User: The target is the toxin HigB-2 from Alphaproteobacteria.

Target sequence: MQTVAETSLFVKQATALFTDDERRDLIDFLATHPQAGDEIPGAGGVRKLRFGAKGKGKRGGARVIYYWYGDDAPIYALLVYGKNERRI

Starting binder: MKIEKYNGKTLVEVNENVAILIVELKNGKYHIIIVIGKDFWVSEATKEEVKEFLEKLKDPDTLSRVISLIEKAADSDAKLDIRDLLKEVQ

This is the structural model for those sequences.
């Protein structure tokens, strides 16, 4: 389990999408499964994954962008936004 | 602008939509992570490049130019690198 740090932008976005319990679940998931996301080509250590309550499928997922570079640094939760959010 | 440190790593929060993370790697080099809206970029930088960048960001006019460059890059889907930011700060 690695330490996860959150940017202020991530906190704002996550608070808009999740309850406190769901946000905690996301952070715990990143801390224990940092390899779960897909590497973004050319973005050295940045990964993306979909996260939501288990069993919710595509409609329940949010896109999570995070930084993980092995044990060189903490995991950084960078961005999270809903699958259907196409606005800024 | 706020500068916060997490376990020797530096987070510069430029405003509520723009953040810059400066991550020291074990090999003595750095990753610079720029985050705006739904966009992000990662660059590798030397200690000297990071030192110059942070010192120059203390100037409000320089900071404004850097924010403008980041916003412009995000609007155009352009690649952005720490060296582009350093050129802007002269």

Advisor: All structures and binding changes discussed here are computed predictions, not laboratory measurements.

User: With the starting binder as parent, what does Leu21Phe/His31Trp do?

Advisor: Predicted affinity falls sharply. In the parent, Leu21 rests against target Tyr76, while His31 hydrogen-bonds to target Tyr67 and touches Tyr69. The variant cannot be placed reliably, so its contacts are unknown. Larger rings may crowd these tyrosines, but neither edit can be blamed alone.

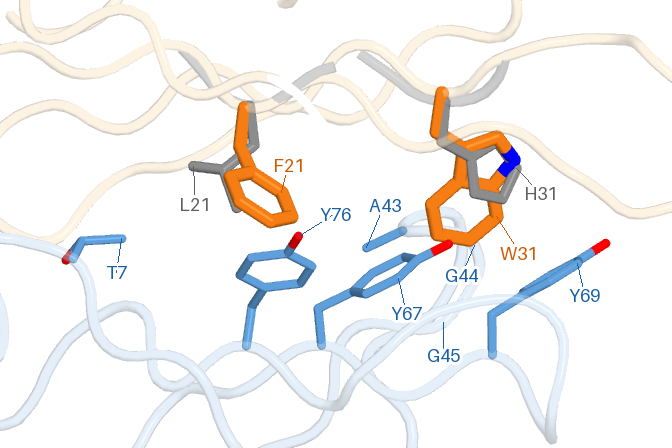
Leu21Phe/His31Trp laid onto the parent's pose near target Tyr67, Tyr69 and Tyr76, with old side chains gray, new ones orange and target residues blue. The close-ups each come from a single predicted structure, whose polar contacts are dashed; some don't hold up in repeat predictions, and the text doesn't count them.

User: What about Val35Tyr?

Advisor: It is predicted to be neutral, so the parent stays. On the binder's fourth strand, tyrosine meets target Leu78 and Leu79 just as valine does, suggesting that this hydrophobic patch accepts extra bulk without rewarding it.

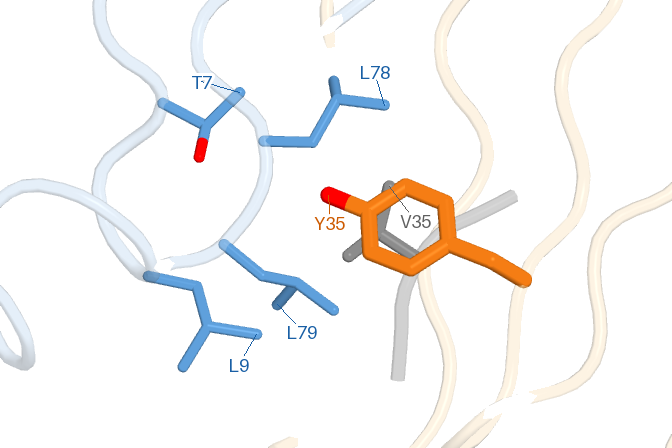
Val35Tyr beside target Leu78 and Leu79.

User: And Tyr6Trp/Glu24Tyr?

Advisor: Predicted affinity holds about level, and neither edit is kept. On the binder's first strand, Tyr6 only grazes target Tyr76, whereas the broader tryptophan lies against it and Ala5. Binder position 24 goes from brushing target Asp72 to having no consistent partner.

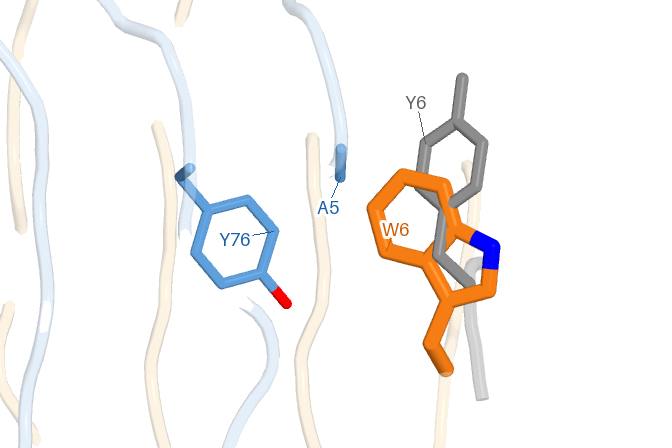
Tyr6Trp with target Ala5 and Tyr76.

User: How does Glu16Thr/Val35Ala fare?

Advisor: The pair is predicted to be neutral and is dropped. Threonine gives up the salt bridge from the binder's loop to target Lys12, and the shorter alanine reaches target Leu79 but no longer Leu78. Neither lost contact seems essential, though gains elsewhere may compensate.

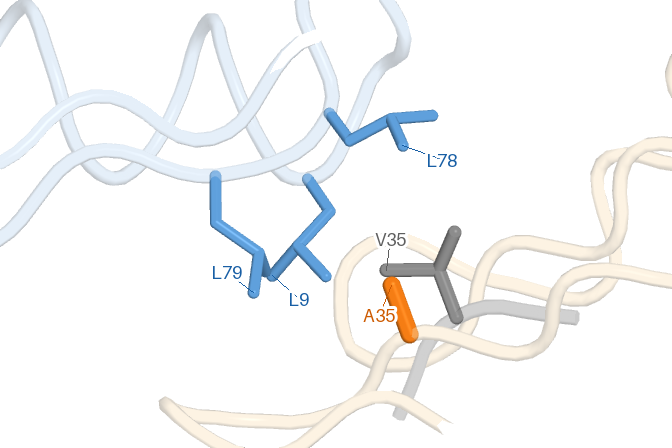
Val35Ala near target Leu9, Leu78 and Leu79.

User: What happens with Lys26Asn?

Advisor: No real change in affinity is expected, so lysine stays. From a binder loop, it touches target Asp72 and forms a salt bridge with Asp71; uncharged asparagine merely skims target Tyr69. That charge pair apparently contributes little.

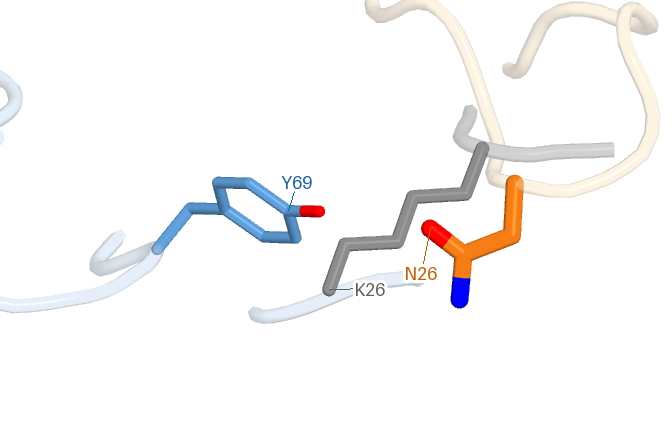
Lys26Asn near target Tyr69, with the parent laid onto the new pose.

User: What does Val23Tyr/His31Trp do?

Advisor: It is predicted to weaken binding and is discarded. Position 23, on the binder's third strand, still meets target Tyr67. Tryptophan, however, lies against target Gly42, Ala43 and Gly44, without histidine's hydrogen bond to Tyr67 or contact with Tyr69. Binder Leu25 also leaves target Tyr69. Added bulk at either position may shift the sheet.

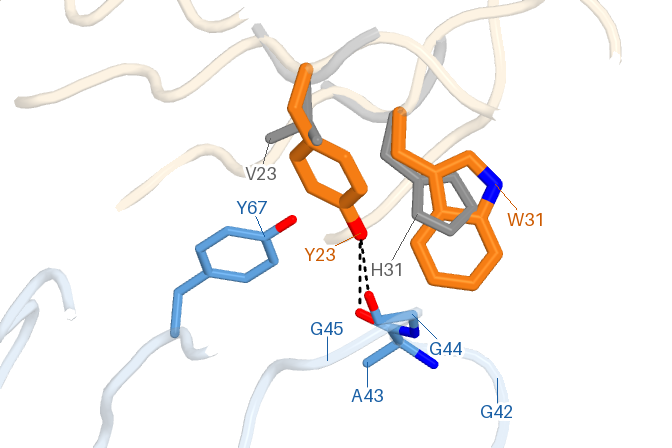
Val23Tyr/His31Trp by target Gly42, Ala43, Gly44 and Tyr67, with the parent laid onto the new pose.

User: And Tyr6Gln/Lys38His?

Advisor: Predicted binding is about the same, leaving the parent in place. Glutamine loses the faint contact with target Tyr76. In the binder's loop, histidine meets target Tyr81 as lysine does, but rests against target Glu85 instead of hydrogen-bonding to its backbone.

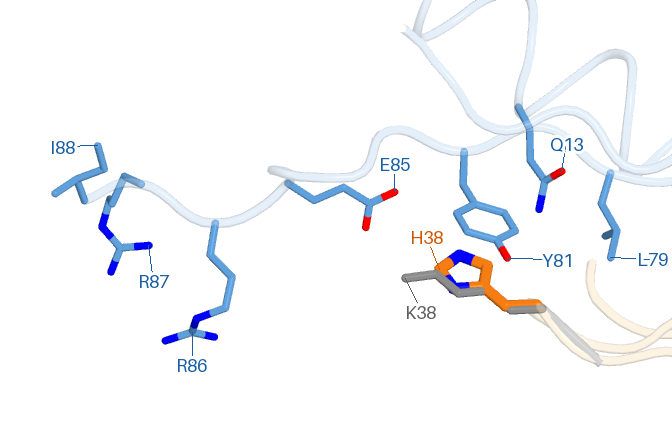
Lys38His with target Tyr81 and Glu85.

User: How about Tyr6Lys?

Advisor: This edit is predicted to be neutral and is not kept. Lysine finds no stable partner, suggesting that tyrosine's light touch on target Tyr76 matters little in this parent.

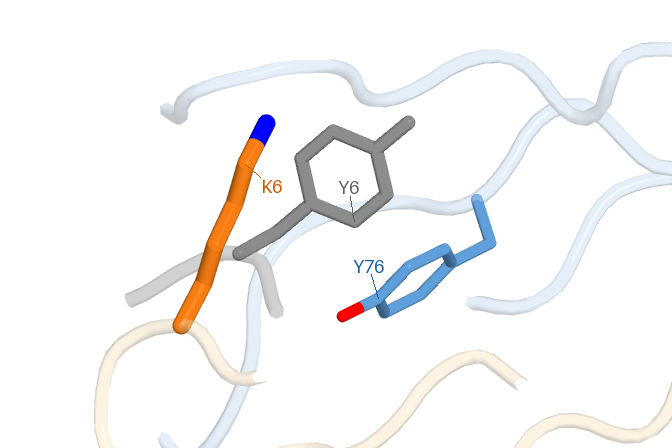
Tyr6Lys near target Tyr76.

User: What comes of Glu13Val/His31Met?

Advisor: The pair is expected to reduce affinity, so the parent stands. Binder Glu13 hydrogen-bonds to both the backbone and side chain of target Ser8, and binder His31 to target Tyr67. Nonpolar replacements are poorly suited to those bonds, but the variant has no dependable pose to confirm this, and the two effects cannot be separated.

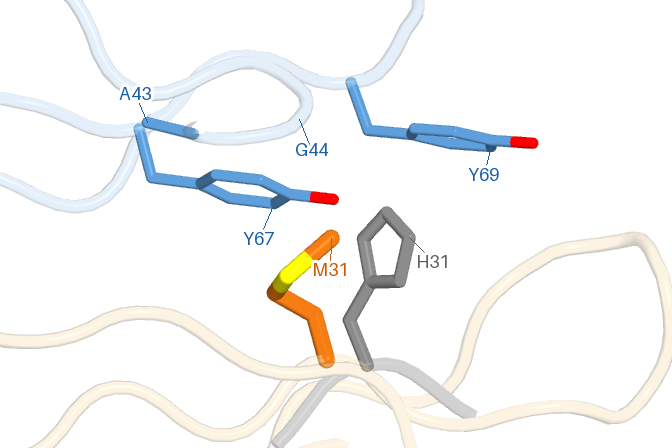
His31Met near target Gly44, Tyr67 and Tyr69.

User: What about Lys9Arg?

Advisor: Predicted affinity rises, and this variant becomes the parent. On the binder's second strand, lysine touches target Ala73, Pro74 and Tyr76. Arginine keeps Ala73 and Tyr76 and adds a hydrogen bond to the backbone of target Tyr69, plausibly helped by its longer reach and branched hydrogen-bonding tip.

Elsewhere, binder Asn7 gains a bond to the backbone of target Asp72, and binder Leu11 settles against target Tyr76, while binder His31 loses its bond to target Tyr67.

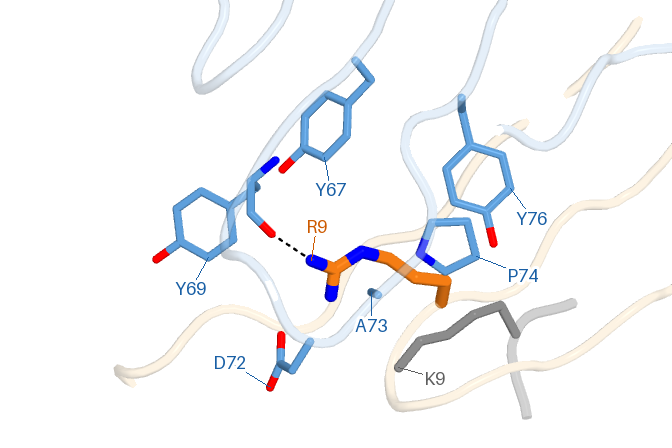
Lys9Arg among target Tyr69, Ala73, Pro74 and Tyr76.

User: On that parent, what does Leu11Glu/Glu13Lys do?

Advisor: It is predicted to be deleterious and is dropped. Glutamate at binder position 11 takes over the hydrogen bonds to target Ser8, which the new Lys13 hardly reaches, but leucine's contacts with target Thr7 and Tyr76 disappear. So do the bonds from binder Asn7 and Arg9 to the target backbone. Holding Ser8 from a different position may pull the strand out of place.

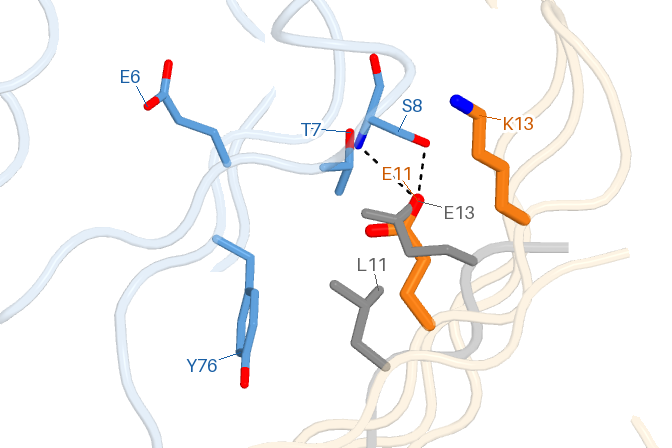
Leu11Glu/Glu13Lys with target Thr7, Ser8 and Tyr76.

User: And Asn17Met?

Advisor: Expected affinity is essentially unchanged, so asparagine remains. This binder loop residue trades a hydrogen bond to target Lys12 for glancing contacts with Leu9 and Lys12, suggesting that the bond is dispensable.

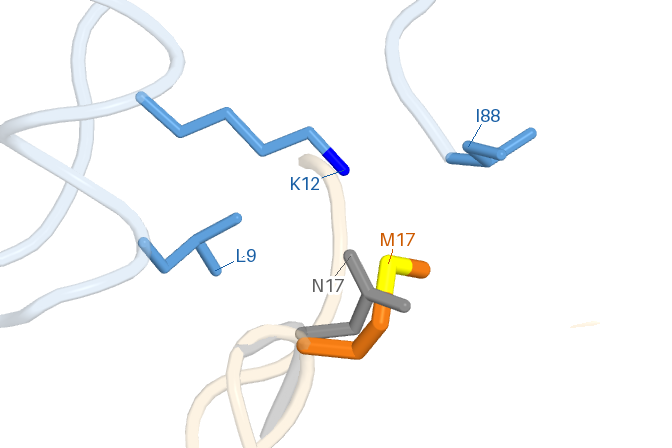
Asn17Met beside target Leu9 and Lys12.

User: How does Arg9Leu compare?

Advisor: Predicted affinity falls, and arginine is retained. Leucine still touches target Ala73 and Tyr76, but its side chain cannot hydrogen-bond to the backbone of target Tyr69. Lysine also lacks that bond here, which points to it as arginine's likely advantage.

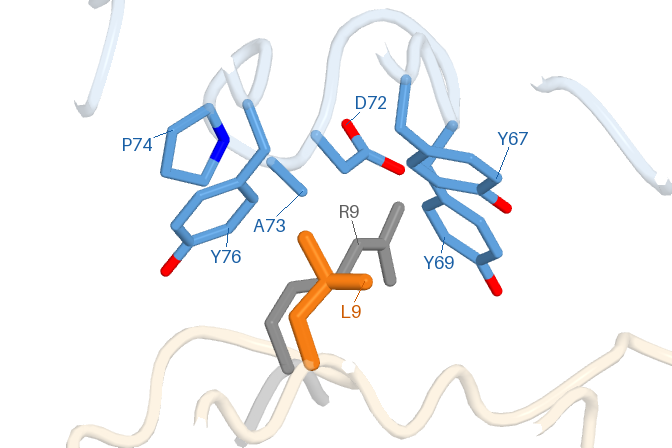
Arg9Leu with target Tyr69, Ala73 and Tyr76.

User: What about Ile36Leu?

Advisor: The swap is predicted to be neutral and is not carried forward. Both isomers, on the binder's fourth strand, only brush target Leu9.

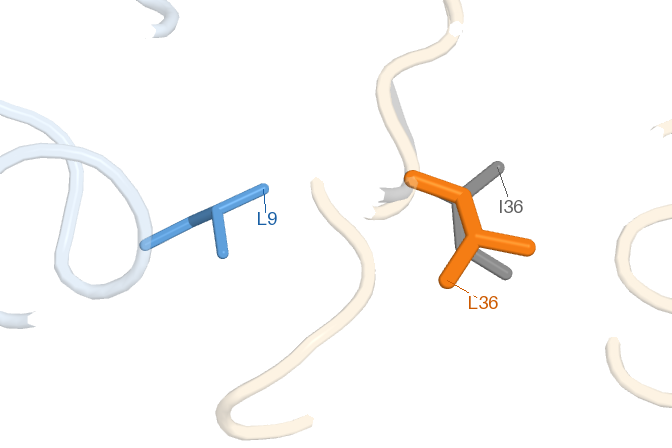
Ile36Leu near target Leu9.

User: What does His31Arg do?

Advisor: It is predicted to strengthen binding and joins the parent. In the Arg9 background, binder His31 just rests against target Gly44. Arginine keeps that contact and hydrogen-bonds to both the Gly44 backbone and target Tyr67. A long, flexible donor may bridge these sites in a way that histidine, tryptophan and methionine do not.

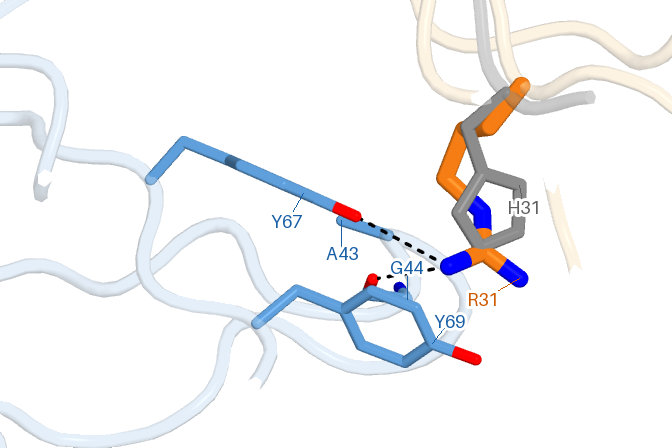
His31Arg with target Ala43, Gly44, Tyr67 and Tyr69.

User: And Ile36Ala/Gly37Gln?

Advisor: Together they are expected to enhance affinity, and both are kept. Alanine grazes target Leu9 as isoleucine does, and binder loop residue 37 bonds through its backbone to target Gln13 either way. Binder Asn7 loses a bond to the side chain of target Asp72. The contacts do not explain the gain, and neither edit can be credited alone.

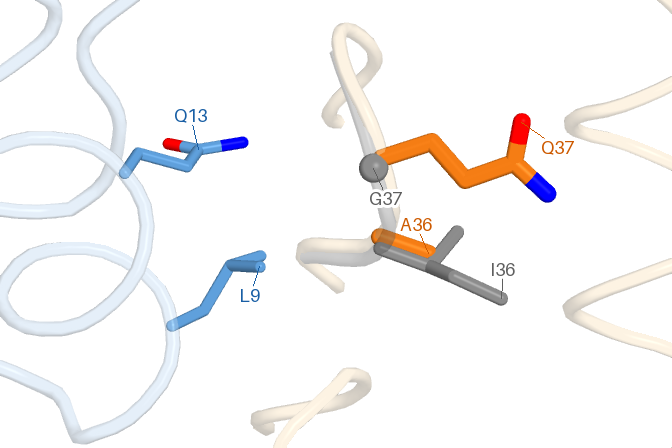
Ile36Ala/Gly37Gln beside target Leu9 and Gln13.

User: Which design is best overall?

Advisor: The one carrying Lys9Arg/His31Arg/Ile36Ala/Gly37Gln. Its predicted binding is far stronger than the starting binder's, and its interface is modelled with confidence.

Final binder: MKIEKYNGRTLVEVNENVAILIVELKNGKYRIIIVAQKDFWVSEATKEEVKEFLEKLKDPDTLSRVISLIEKAADSDAKLDIRDLLKEVQ

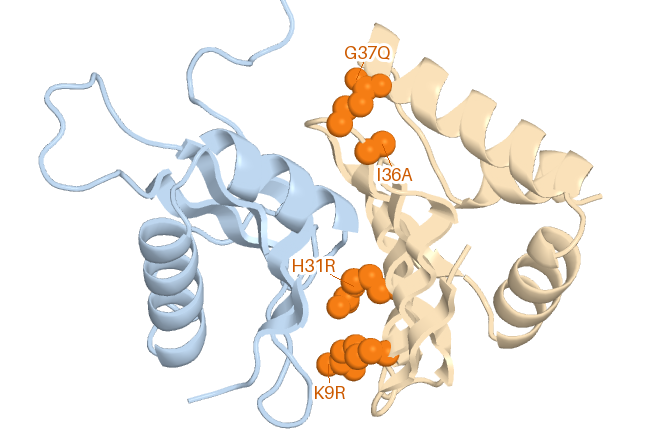
The whole final complex, with the target pale blue, the binder pale orange and the side chains of Lys9Arg/His31Arg/Ile36Ala/Gly37Gln as orange spheres.

User: What does this target want from a binder?

Advisor: The predictions favor a sheet with a hydrophobic middle and hydrogen-bonding side chains around it. The clearest preferences are arginine at binder position 9, reaching the backbone of target Tyr69, and at 31, linking target Gly44 and Tyr67. Binder Ala36 and Gln37 are favored as a pair.

In the model, binder Leu11, Leu21, Val23, Leu25 and Ile33 cover target Tyr67, Tyr69 and Tyr76, and binder Glu13 holds target Ser8. Binder Phe40, never varied, sits against target Ile40, Val46 and Ile65. Binder positions 6, 16, 17, 24, 26, 35 and 38 tolerate the replacements tried.

The predictions argue against leucine at binder position 9. On the evidence of paired edits only, they also disfavor tryptophan at 31 with an aromatic at 21 or 23, nonpolar residues at both 13 and 31, and glutamate at 11 with lysine at 13.